# An antibody Fv against a small zinc finger protein

The target, a small CPxCG-related zinc finger protein from Desulfobulbales: MKQMKCPDCGAQSFYVKDPDDRFTISEFSLEGGALEYTGEEPEDERIEVLDESEIFCDRCAWHDRLRAIKPTK

The starting antibody Fv: VH: QVQLQQPGTELVKPGASVKLSCKASGYDFTLFAMHWVKQRPGQGLEWIGHISPYNGNTNYNEKFKRMATLTVDKSSSTAYMQLSSLTSEDSAVYYCARGGGGPFGGLEYWGQGTSVTVSS VL: EIQMTQTTSSLSASLGDRVTISCRASQDVDYFLNWYQQKPDGTVKLLIYYASNLQSGVPSRFSGSGSGTDYSLTISNLEQEDIATYFCQQGYSMPLTFGGGTKLEIK

Modelled complex:
């Protein structure tokens, strides 16, 4: 089964950026096969992660839409 | 403390190969990509590529793809770069550098560099 | 691939000066811009990451700024130990690329 991981380094930790504030992020993991927020921000401050969201690898320079690493079909 | 240990010098003949080592200590070797950077005398820095010690995944600068091979040995926490078919243009200092451990990270820790001299 | 340009290759300044080193990217790098110091002995250290974040252990007289394609490193109150070559580097896309470096000398 495909695991959702960074294609360049294999990490399963990612973040999304607030489009209005370059330092506001929400970190999340895909390790369990489902998205789980891993940062300390309150639930109402979490940035929504959608298939079209640009996500960034925690460990390297890889970034793309979430859909790029999701299993298809 | 994080340390990346590299041999100081390597002397090689044209056309030969060399395998450079980078021994890591002070952190979990499998959690961070290892990068390699070239610097010719009096010149700037060139990124060669990186390797994930967790799964062996590599990413190379296309310029170096035909002559550089990155590997790791998890049991000794050592990253390796093999350089093949060396010419005088390959005489340079080669650094290993560890990538960041979280968002926005740069190349946070650098080895002292190995000076490779290609000479007949 | 993103080209990084440091148009000033060498810079002379006096102790106590404030100096600014410029770096330009060929396209927007979204603040993924890092600064490194290389001492004359070859030792390399990360100074600034993500355009303006000071790396742990780096003196506060170092600061970074900029956005888009244009970034700067500022050294306030220049000290003797700041004699070095300074490189910018984009971390937005692979291959990672560096500027050509700016050598700082004390006159």
């Amino acid at each position: 089964m495909k695991q959702m991981k960074c294609p360049d380094c294999g990490a399963q930790s990612f973040y999304v950026k607030d489009p209005d504030d370059r330092f506001t992020i929400s970190e999340f993991s895909l390790e369990g096969g489902a998205l789980e927020y891993t940062g300390e921000e309150p639930e109402d401050e979490r940035i929504e992660v959608l298939d079209e969201s640009e996500i960034f690898c925690d460990r390297c320079a890889w970034h793309d839409r979430l859909r790029a690493i999701k299993p298809t079909k | 403390q994080v340390q990346l240990q590299q041999p100081g010098t390597e002397l090689v003949k044209p056309g030969a190969s060399v395998k450079l080592s980078c021994k890591a200590s002070g952190y979990d070797f499998t959690l961070f990509a290892m990068h390699w950077v070239k610097q010719r005398p009096g010149q700037g820095l060139e990124w060669i590529g990186h390797i994930s010690p967790y799964n062996g995944n590599t990413n190379y600068n296309e310029k170096f793809k035909r002559m550089a091979t990155l590997t790791v040995d998890k049991s000794s926490s050592t990253a390796y770069m093999q350089l093949s078919s060396l010419t005088s243009e390959d005489s340079a200092v080669y650094y290993c550098a560890r990538g960041g451990g979280g968002p926005f990270g740069g190349l946070e820790y650098w080895g002292q560099g190995t000076s490779v001299t290609v000479s007949s | 691939e993103i080209q990084m340009t440091q148009t000033t290759s060498s810079l002379s300044a006096s102790l106590g000066d404030r100096v600014t080193i410029s770096c330009r990217a060929s396209q927007d790098v979204d603040y993924f811009l890092n600064w490194y110091q290389q001492k004359p002995d070859g030792t390399v250290k990360l100074l600034i990451y993500y355009a303006s974040n000071l790396q742990s252990g780096v003196p506060s007289r170092f600061s970074g700024s900029g956005s888009g394609t244009d970034y700067s490193l500022t050294i306030s109150n220049l000290e003797q130990e700041d004699i070095a070559t300074y490189f910018c580097q984009q971390g937005y896309s692979m291959p990672l690329t560096f500027g050509g470096g700016t050598k700082l000398e004390i006159k």

The site combined strand residues of the target (Tyr15, Lys17, Ile25, Glu27, Phe56 and His63) with loops carrying Asp8 and Cys9, Arg22 and Phe23, and Asp58 through Ala61. The third loop of the heavy chain (HC) lay against Tyr15 and Ile25, while the light chain (LC) reached from Arg22 across to His63. Binder residues are marked HC or LC and numbered sequentially along each chain.

Nothing here was measured: the structures were predicted, and every shift in binding was computed from them. Each candidate was built on the baseline, the best design up to that point, and compared with it.

## The light-chain loops

The first candidate carried LC F32P, in CDR-L1, where the phenylalanine had rested against the target's Phe56. With proline there, predicted affinity fell sharply, and the baseline stayed. The variant could not be placed on the target with confidence. Proline removes the aromatic ring and restricts the backbone, and either could have unsettled this loop.

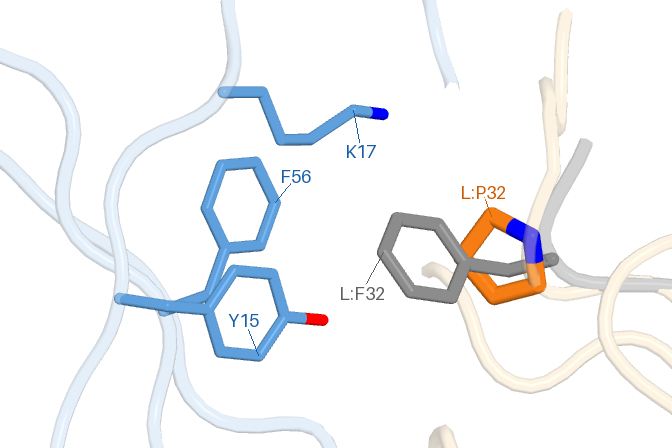
LC F32P overlaid on the baseline pose near target Tyr15, Lys17 and Phe56, with the old side chain gray, the new one orange and target residues blue. Only one of the repeated predictions is pictured each time, with dashes for its possible hydrogen bonds; the text goes by what most predictions agree on, which may be fewer bonds.

Next came LC Y92N, in CDR-L3. The tyrosine had packed against the target's His63 and hydrogen-bonded to it through the backbone. In the modelled complex this was an affinity-reducing change, and it was dropped. No reliable pose emerged. Asparagine could in principle keep a backbone bond, so the missing ring was the likelier cause.

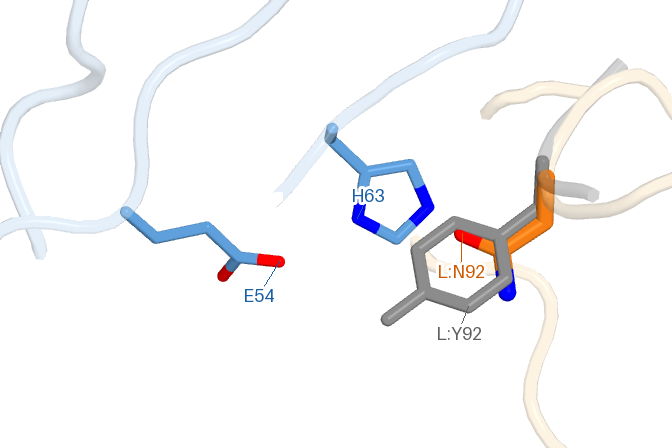
LC Y92N overlaid on the baseline pose, with target Glu54 and His63.

LC Y50D altered a CDR-L2 tyrosine that hydrogen-bonded to the target's Lys17, made backbone hydrogen bonds with Arg22, and lay against both Arg22 and Phe23. The prediction, in short, was much worse, and the tyrosine stayed. The binding geometry became uncertain. An acid might seem suited to two basic neighbours, but aspartate is short and probably could not replace the broad surface of the ring.

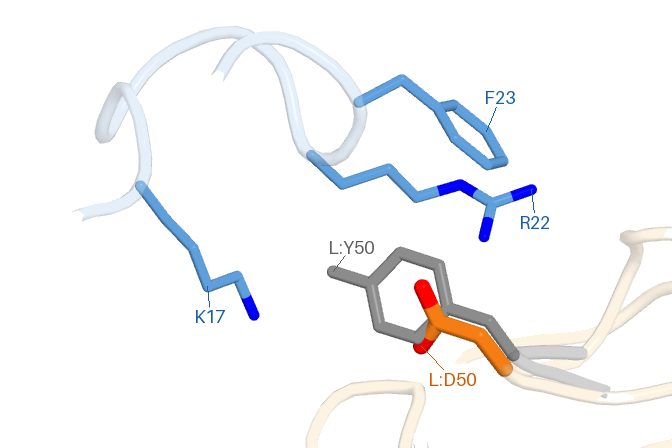
LC Y50D overlaid on the baseline pose, with target Lys17, Arg22 and Phe23.

LC L96R replaced a CDR-L3 leucine that only grazed the target's Ala61. Swapping in arginine left a far weaker predicted binder, with no dependable pose, and it was discarded. So small a contact did not explain the loss. This position usually lies where the two variable domains meet, and a long, charged side chain may have disturbed their packing.

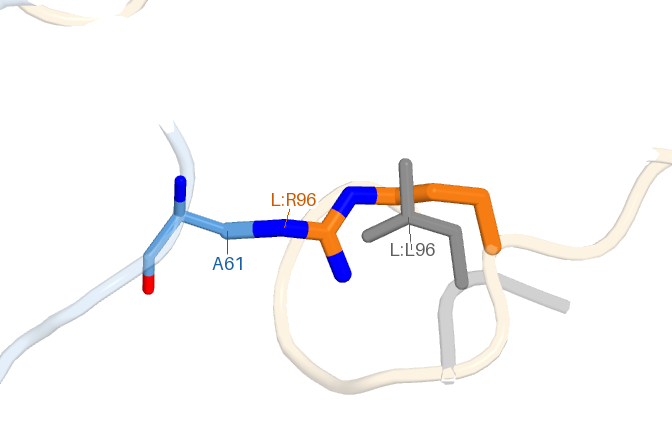
LC L96R, with target Ala61.

## Around the cysteine loops

HC S52Y, in CDR-H2, changed a serine that had only just reached the target's Cys9. With tyrosine in place, computed affinity rose, and this candidate became the baseline. The ring packed against the target's Cys9, Ala11 and Arg59, and HC Leu31 gained a backbone hydrogen bond to Arg59. The larger side chain probably covered surface that serine had left exposed.

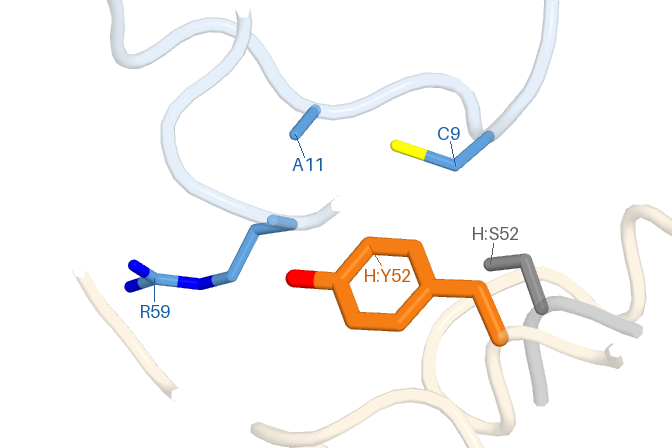
HC S52Y, with target Cys9, Ala11 and Arg59.

Nearby in CDR-H1, HC A33I replaced an alanine in marginal contact with the target's Arg59. The model made this a strongly affinity-enhancing change, and it joined HC Tyr52 in the baseline. Isoleucine packed against the target's Cys9, Arg59 and Cys60. Its branched, nonpolar side chain appeared to fill a gap between the two cysteine-bearing loops that a methyl group could not span.

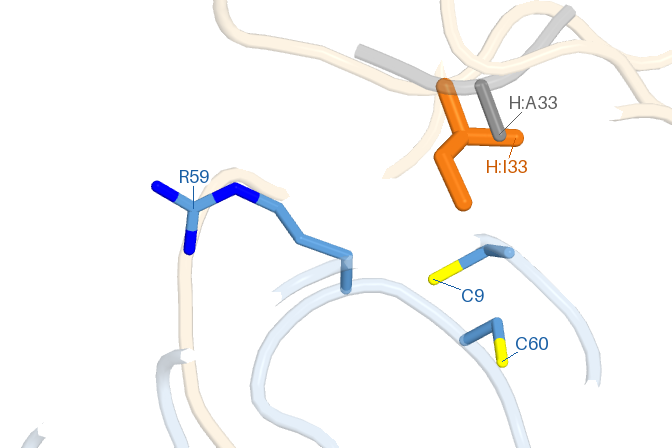
HC A33I, with target Cys9, Arg59 and Cys60.

LC S93N changed a CDR-L3 serine that brushed the target's Ala61. In a word, the prediction was neutral, and the serine was kept. Asparagine did form a hydrogen bond to the target's His63, but such a bond may only repay the cost of taking both partners out of water.

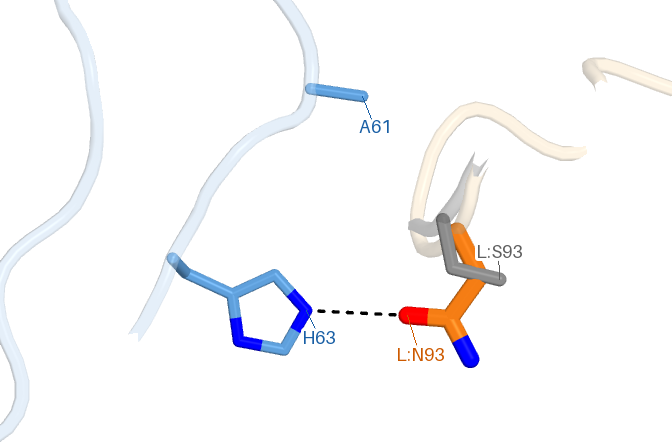
LC S93N, with target Ala61 and His63.

## Across both chains

The next candidate combined HC Y52R with LC D30R. The HC tyrosine had packed on the target's Cys9, Ala11 and Arg59, here also hydrogen-bonding to Arg59, and the LC aspartate had formed a salt bridge with Lys17. Swapping in the two arginines gave a much weaker predicted binder, and neither was retained. The complex could not be modelled confidently. Each change put a positive charge near a basic target residue while removing an existing interaction, so either or both could have been responsible.

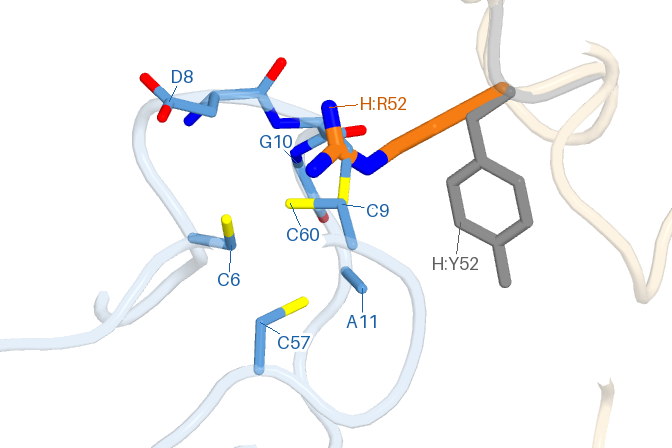
HC Y52R overlaid on the baseline pose, with target Cys6, Asp8, Cys9, Gly10, Ala11, Cys57 and Cys60.

LC G91N added a side chain in CDR-L3, where glycine had scarcely touched the target's Ala61. Expected affinity held about steady, and the baseline stood. Asparagine made the same faint contact, suggesting that there was room for it but little to engage.

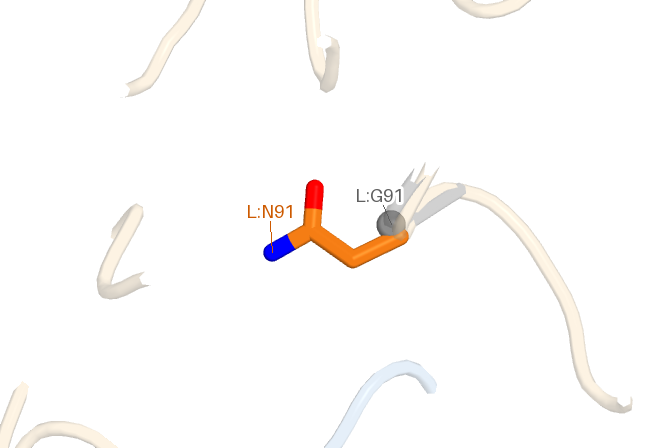
LC G91N, with no target residue near enough to be drawn.

LC F32Y and LC N53L were then made together. The phenylalanine had packed on the target's Phe56, and the CDR-L2 asparagine had lightly touched Phe23. For the modelled complex the pair was affinity-enhancing, and both entered the baseline. LC Tyr32 kept the Phe56 contact and added hydrogen bonds to the target's Tyr15 and Lys17, while LC Leu53 packed against Phe23. A hydroxyl reaching polar partners and a nonpolar group meeting a ring were both plausible gains, and the candidate did not separate them.

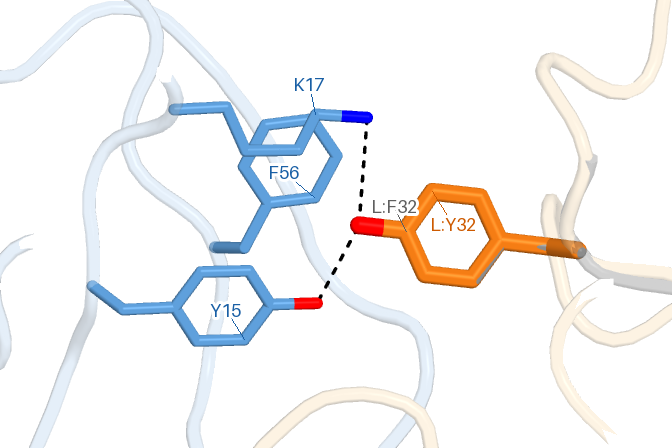
LC F32Y, with target Tyr15, Lys17 and Phe56.

LC L53V shortened the leucine that now lay against the target's Phe23. The computed result was best called neutral, so leucine remained. Valine also packed on Phe23, which suggested that this contact was not particular about the shape of its aliphatic partner.

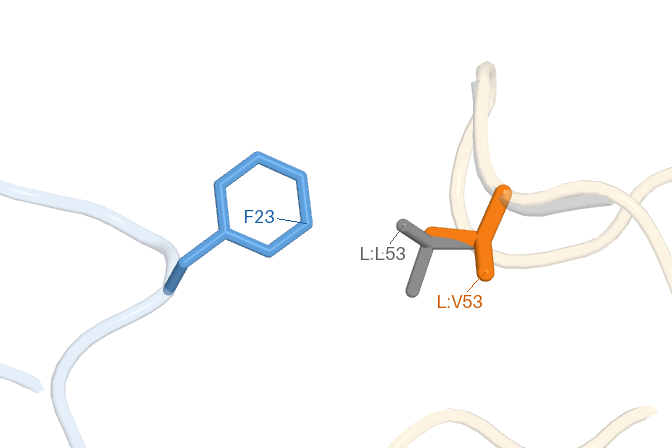
LC L53V, with target Phe23.

HC I33S was paired with LC Y32F. The isoleucine had packed against the target's Cys9, Arg59 and Cys60, and the tyrosine had bonded to Tyr15 and Lys17 while resting on Phe56. These swaps left a weaker predicted binder and were not adopted. Serine hydrogen-bonded to the backbone of the target's Arg59 but lost the packing, and phenylalanine kept only the Phe56 contact. The new bond evidently did not offset the combined losses.

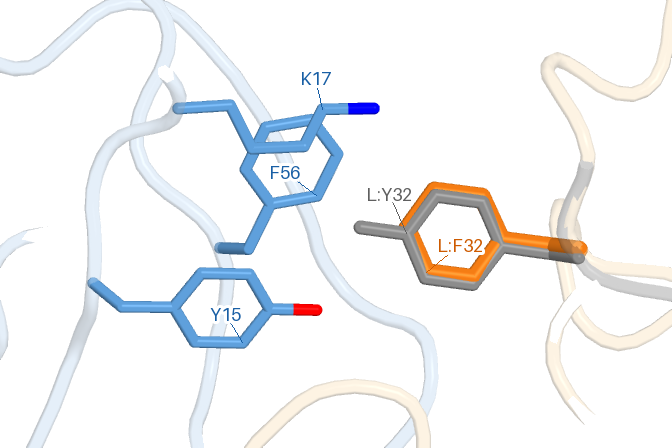
LC Y32F, from the candidate with HC I33S, beside target Tyr15, Lys17 and Phe56.

A related candidate combined HC I33A with LC Y32F, replacing the same isoleucine at the target's cysteines and the same tyrosine at Tyr15, Lys17 and Phe56. With both starting residues restored, predicted affinity fell, and the baseline was unchanged. Alanine hardly reached the target's Arg59 and phenylalanine again touched just Phe56, although HC Phe104 gained a backbone hydrogen bond to Tyr15. The result fitted the earlier benefit of isoleucine alone, but left the worth of the LC Tyr32 hydroxyl unresolved.

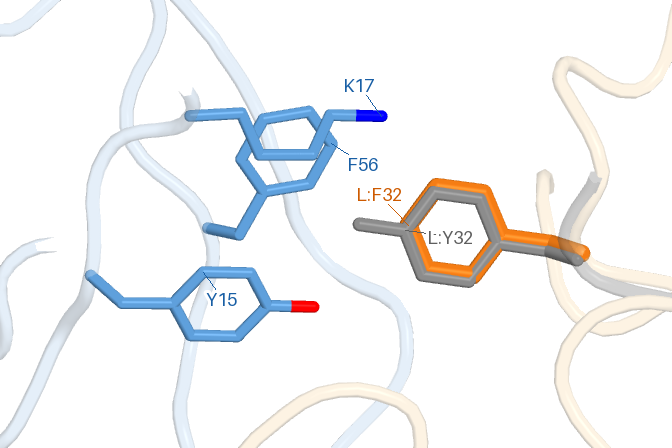
LC Y32F, from the candidate with HC I33A, beside target Tyr15, Lys17 and Phe56.

## The heavy-chain loops and the Arg22 edge

HC H50Q came together with HC P103D. The CDR-H2 histidine had packed against the target's Cys60, and the CDR-H3 proline against Tyr15, Ile25 and Glu27. In the model this variant was strongly affinity-reducing, and it was set aside. It yielded no trustworthy pose. Aspartate would bring a charge to a largely nonpolar patch near the target's Glu27 and loosen the loop, but loss of the histidine ring could also have contributed.

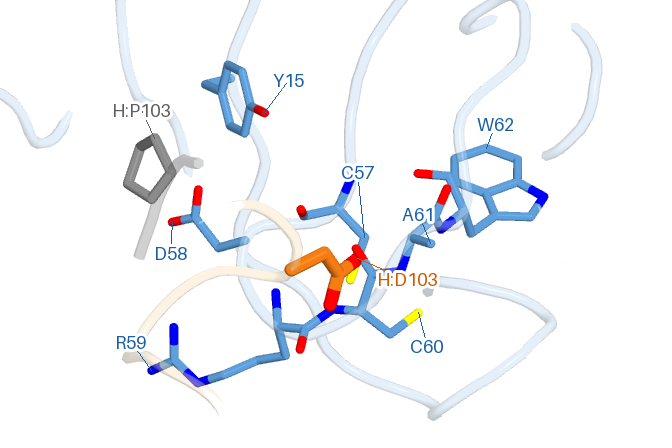
HC P103D overlaid on the baseline pose, with target Tyr15, Cys57, Asp58, Arg59, Cys60, Ala61 and Trp62.

LC S52D changed a CDR-L2 serine that hydrogen-bonded to the target's Arg22. The prediction came down to neutral, and serine stayed. Aspartate turned the hydrogen bond into a salt bridge. If this edge is well exposed to water, as seemed likely, the added charge attraction would be largely screened.

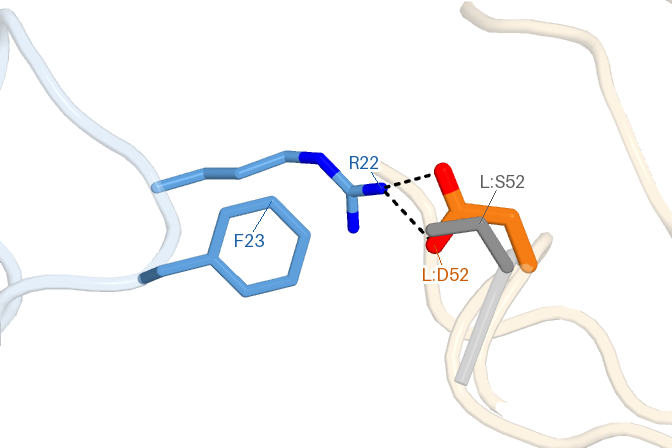
LC S52D, with target Arg22 and Phe23.

HC L31F replaced the CDR-H1 leucine whose backbone hydrogen-bonded to the target's Arg59. Swapping in phenylalanine left about as good a predicted binder, and it was not carried forward. The backbone bond persisted and the ring packed against Arg59, apparently to little benefit.

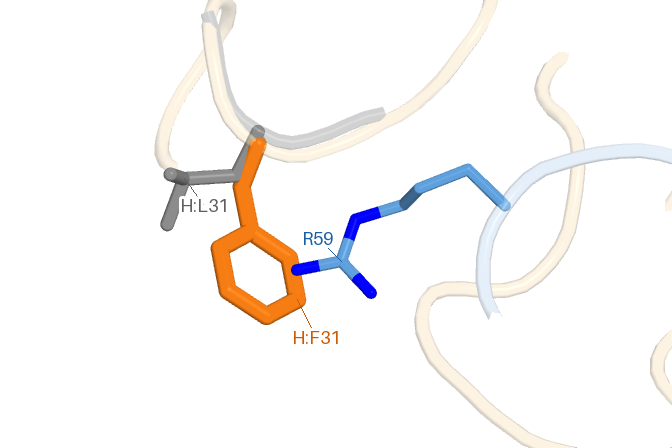
HC L31F, with target Arg59.

HC L31V put a smaller side chain at that position, where leucine had offered the target's Arg59 just the backbone bond. With valine, computed affinity held roughly steady, and leucine was retained. The bond was again preserved. Since leucine, phenylalanine and valine behaved alike, this position probably contributed mainly through its backbone.

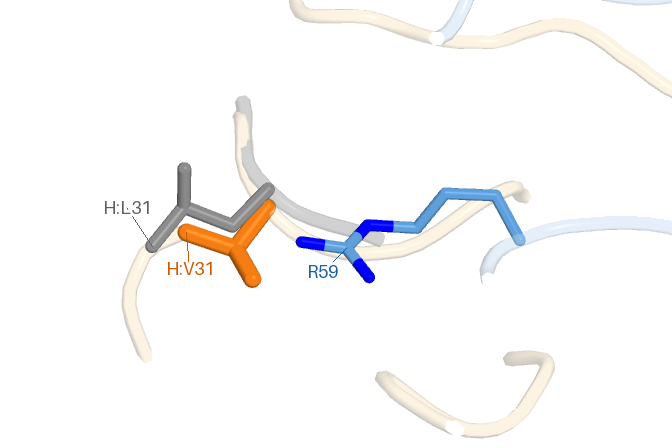
HC L31V, with target Arg59.

## The resulting interface

The best design overall carried HC A33I, HC S52Y, LC F32Y and LC N53L. It was predicted to bind far better than the starting Fv, and its interface was modelled with confidence.

Its sequence: VH: QVQLQQPGTELVKPGASVKLSCKASGYDFTLFIMHWVKQRPGQGLEWIGHIYPYNGNTNYNEKFKRMATLTVDKSSSTAYMQLSSLTSEDSAVYYCARGGGGPFGGLEYWGQGTSVTVSS VL: EIQMTQTTSSLSASLGDRVTISCRASQDVDYYLNWYQQKPDGTVKLLIYYASLLQSGVPSRFSGSGSGTDYSLTISNLEQEDIATYFCQQGYSMPLTFGGGTKLEIK

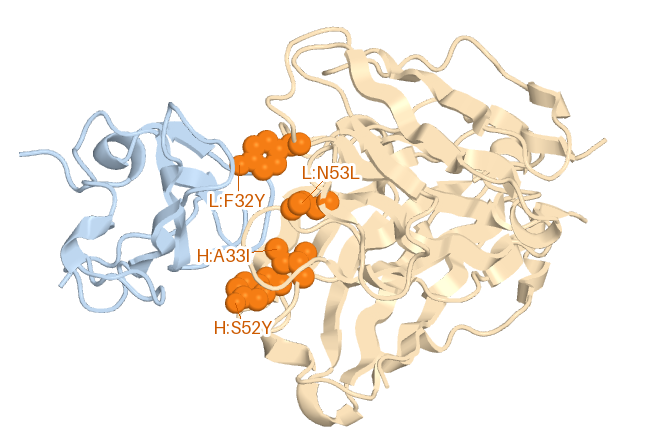
The whole final complex, with the target pale blue, the binder pale orange and the side chains that differ from the start as orange spheres.

## What this target wants

The predictions favored close packing around the target's Cys9, Arg59 and Cys60, with a branched nonpolar residue at HC 33 and a tyrosine at HC 52, each supported by a single change. They also favored keeping the aromatic rings at LC 50, against the target's Arg22 and Phe23, at LC 92, against His63, and at LC 32, against Phe56. Tyrosine at LC 32 and leucine at LC 53 were favored as a pair, with valine serving about equally at LC 53.

HC Pro103 and HC Phe104 covered the target's Tyr15 and Ile25, HC His50 met Cys60, and LC Asp30 paired with Lys17. None was changed alone, but the predictions gave no reason to replace them. HC 31, LC 52, LC 91 and LC 93 tolerated the residues tried, and the extra contacts some of them made brought no clear computed gain.

The predictions argued against proline at LC 32, arginine at LC 96, and short polar residues in place of the tyrosines at LC 50 and LC 92. On the evidence of paired changes, they also disfavored placing positive charge beside the target's Lys17 and Arg59, or an acid against its Tyr15, Ile25 and Glu27 patch.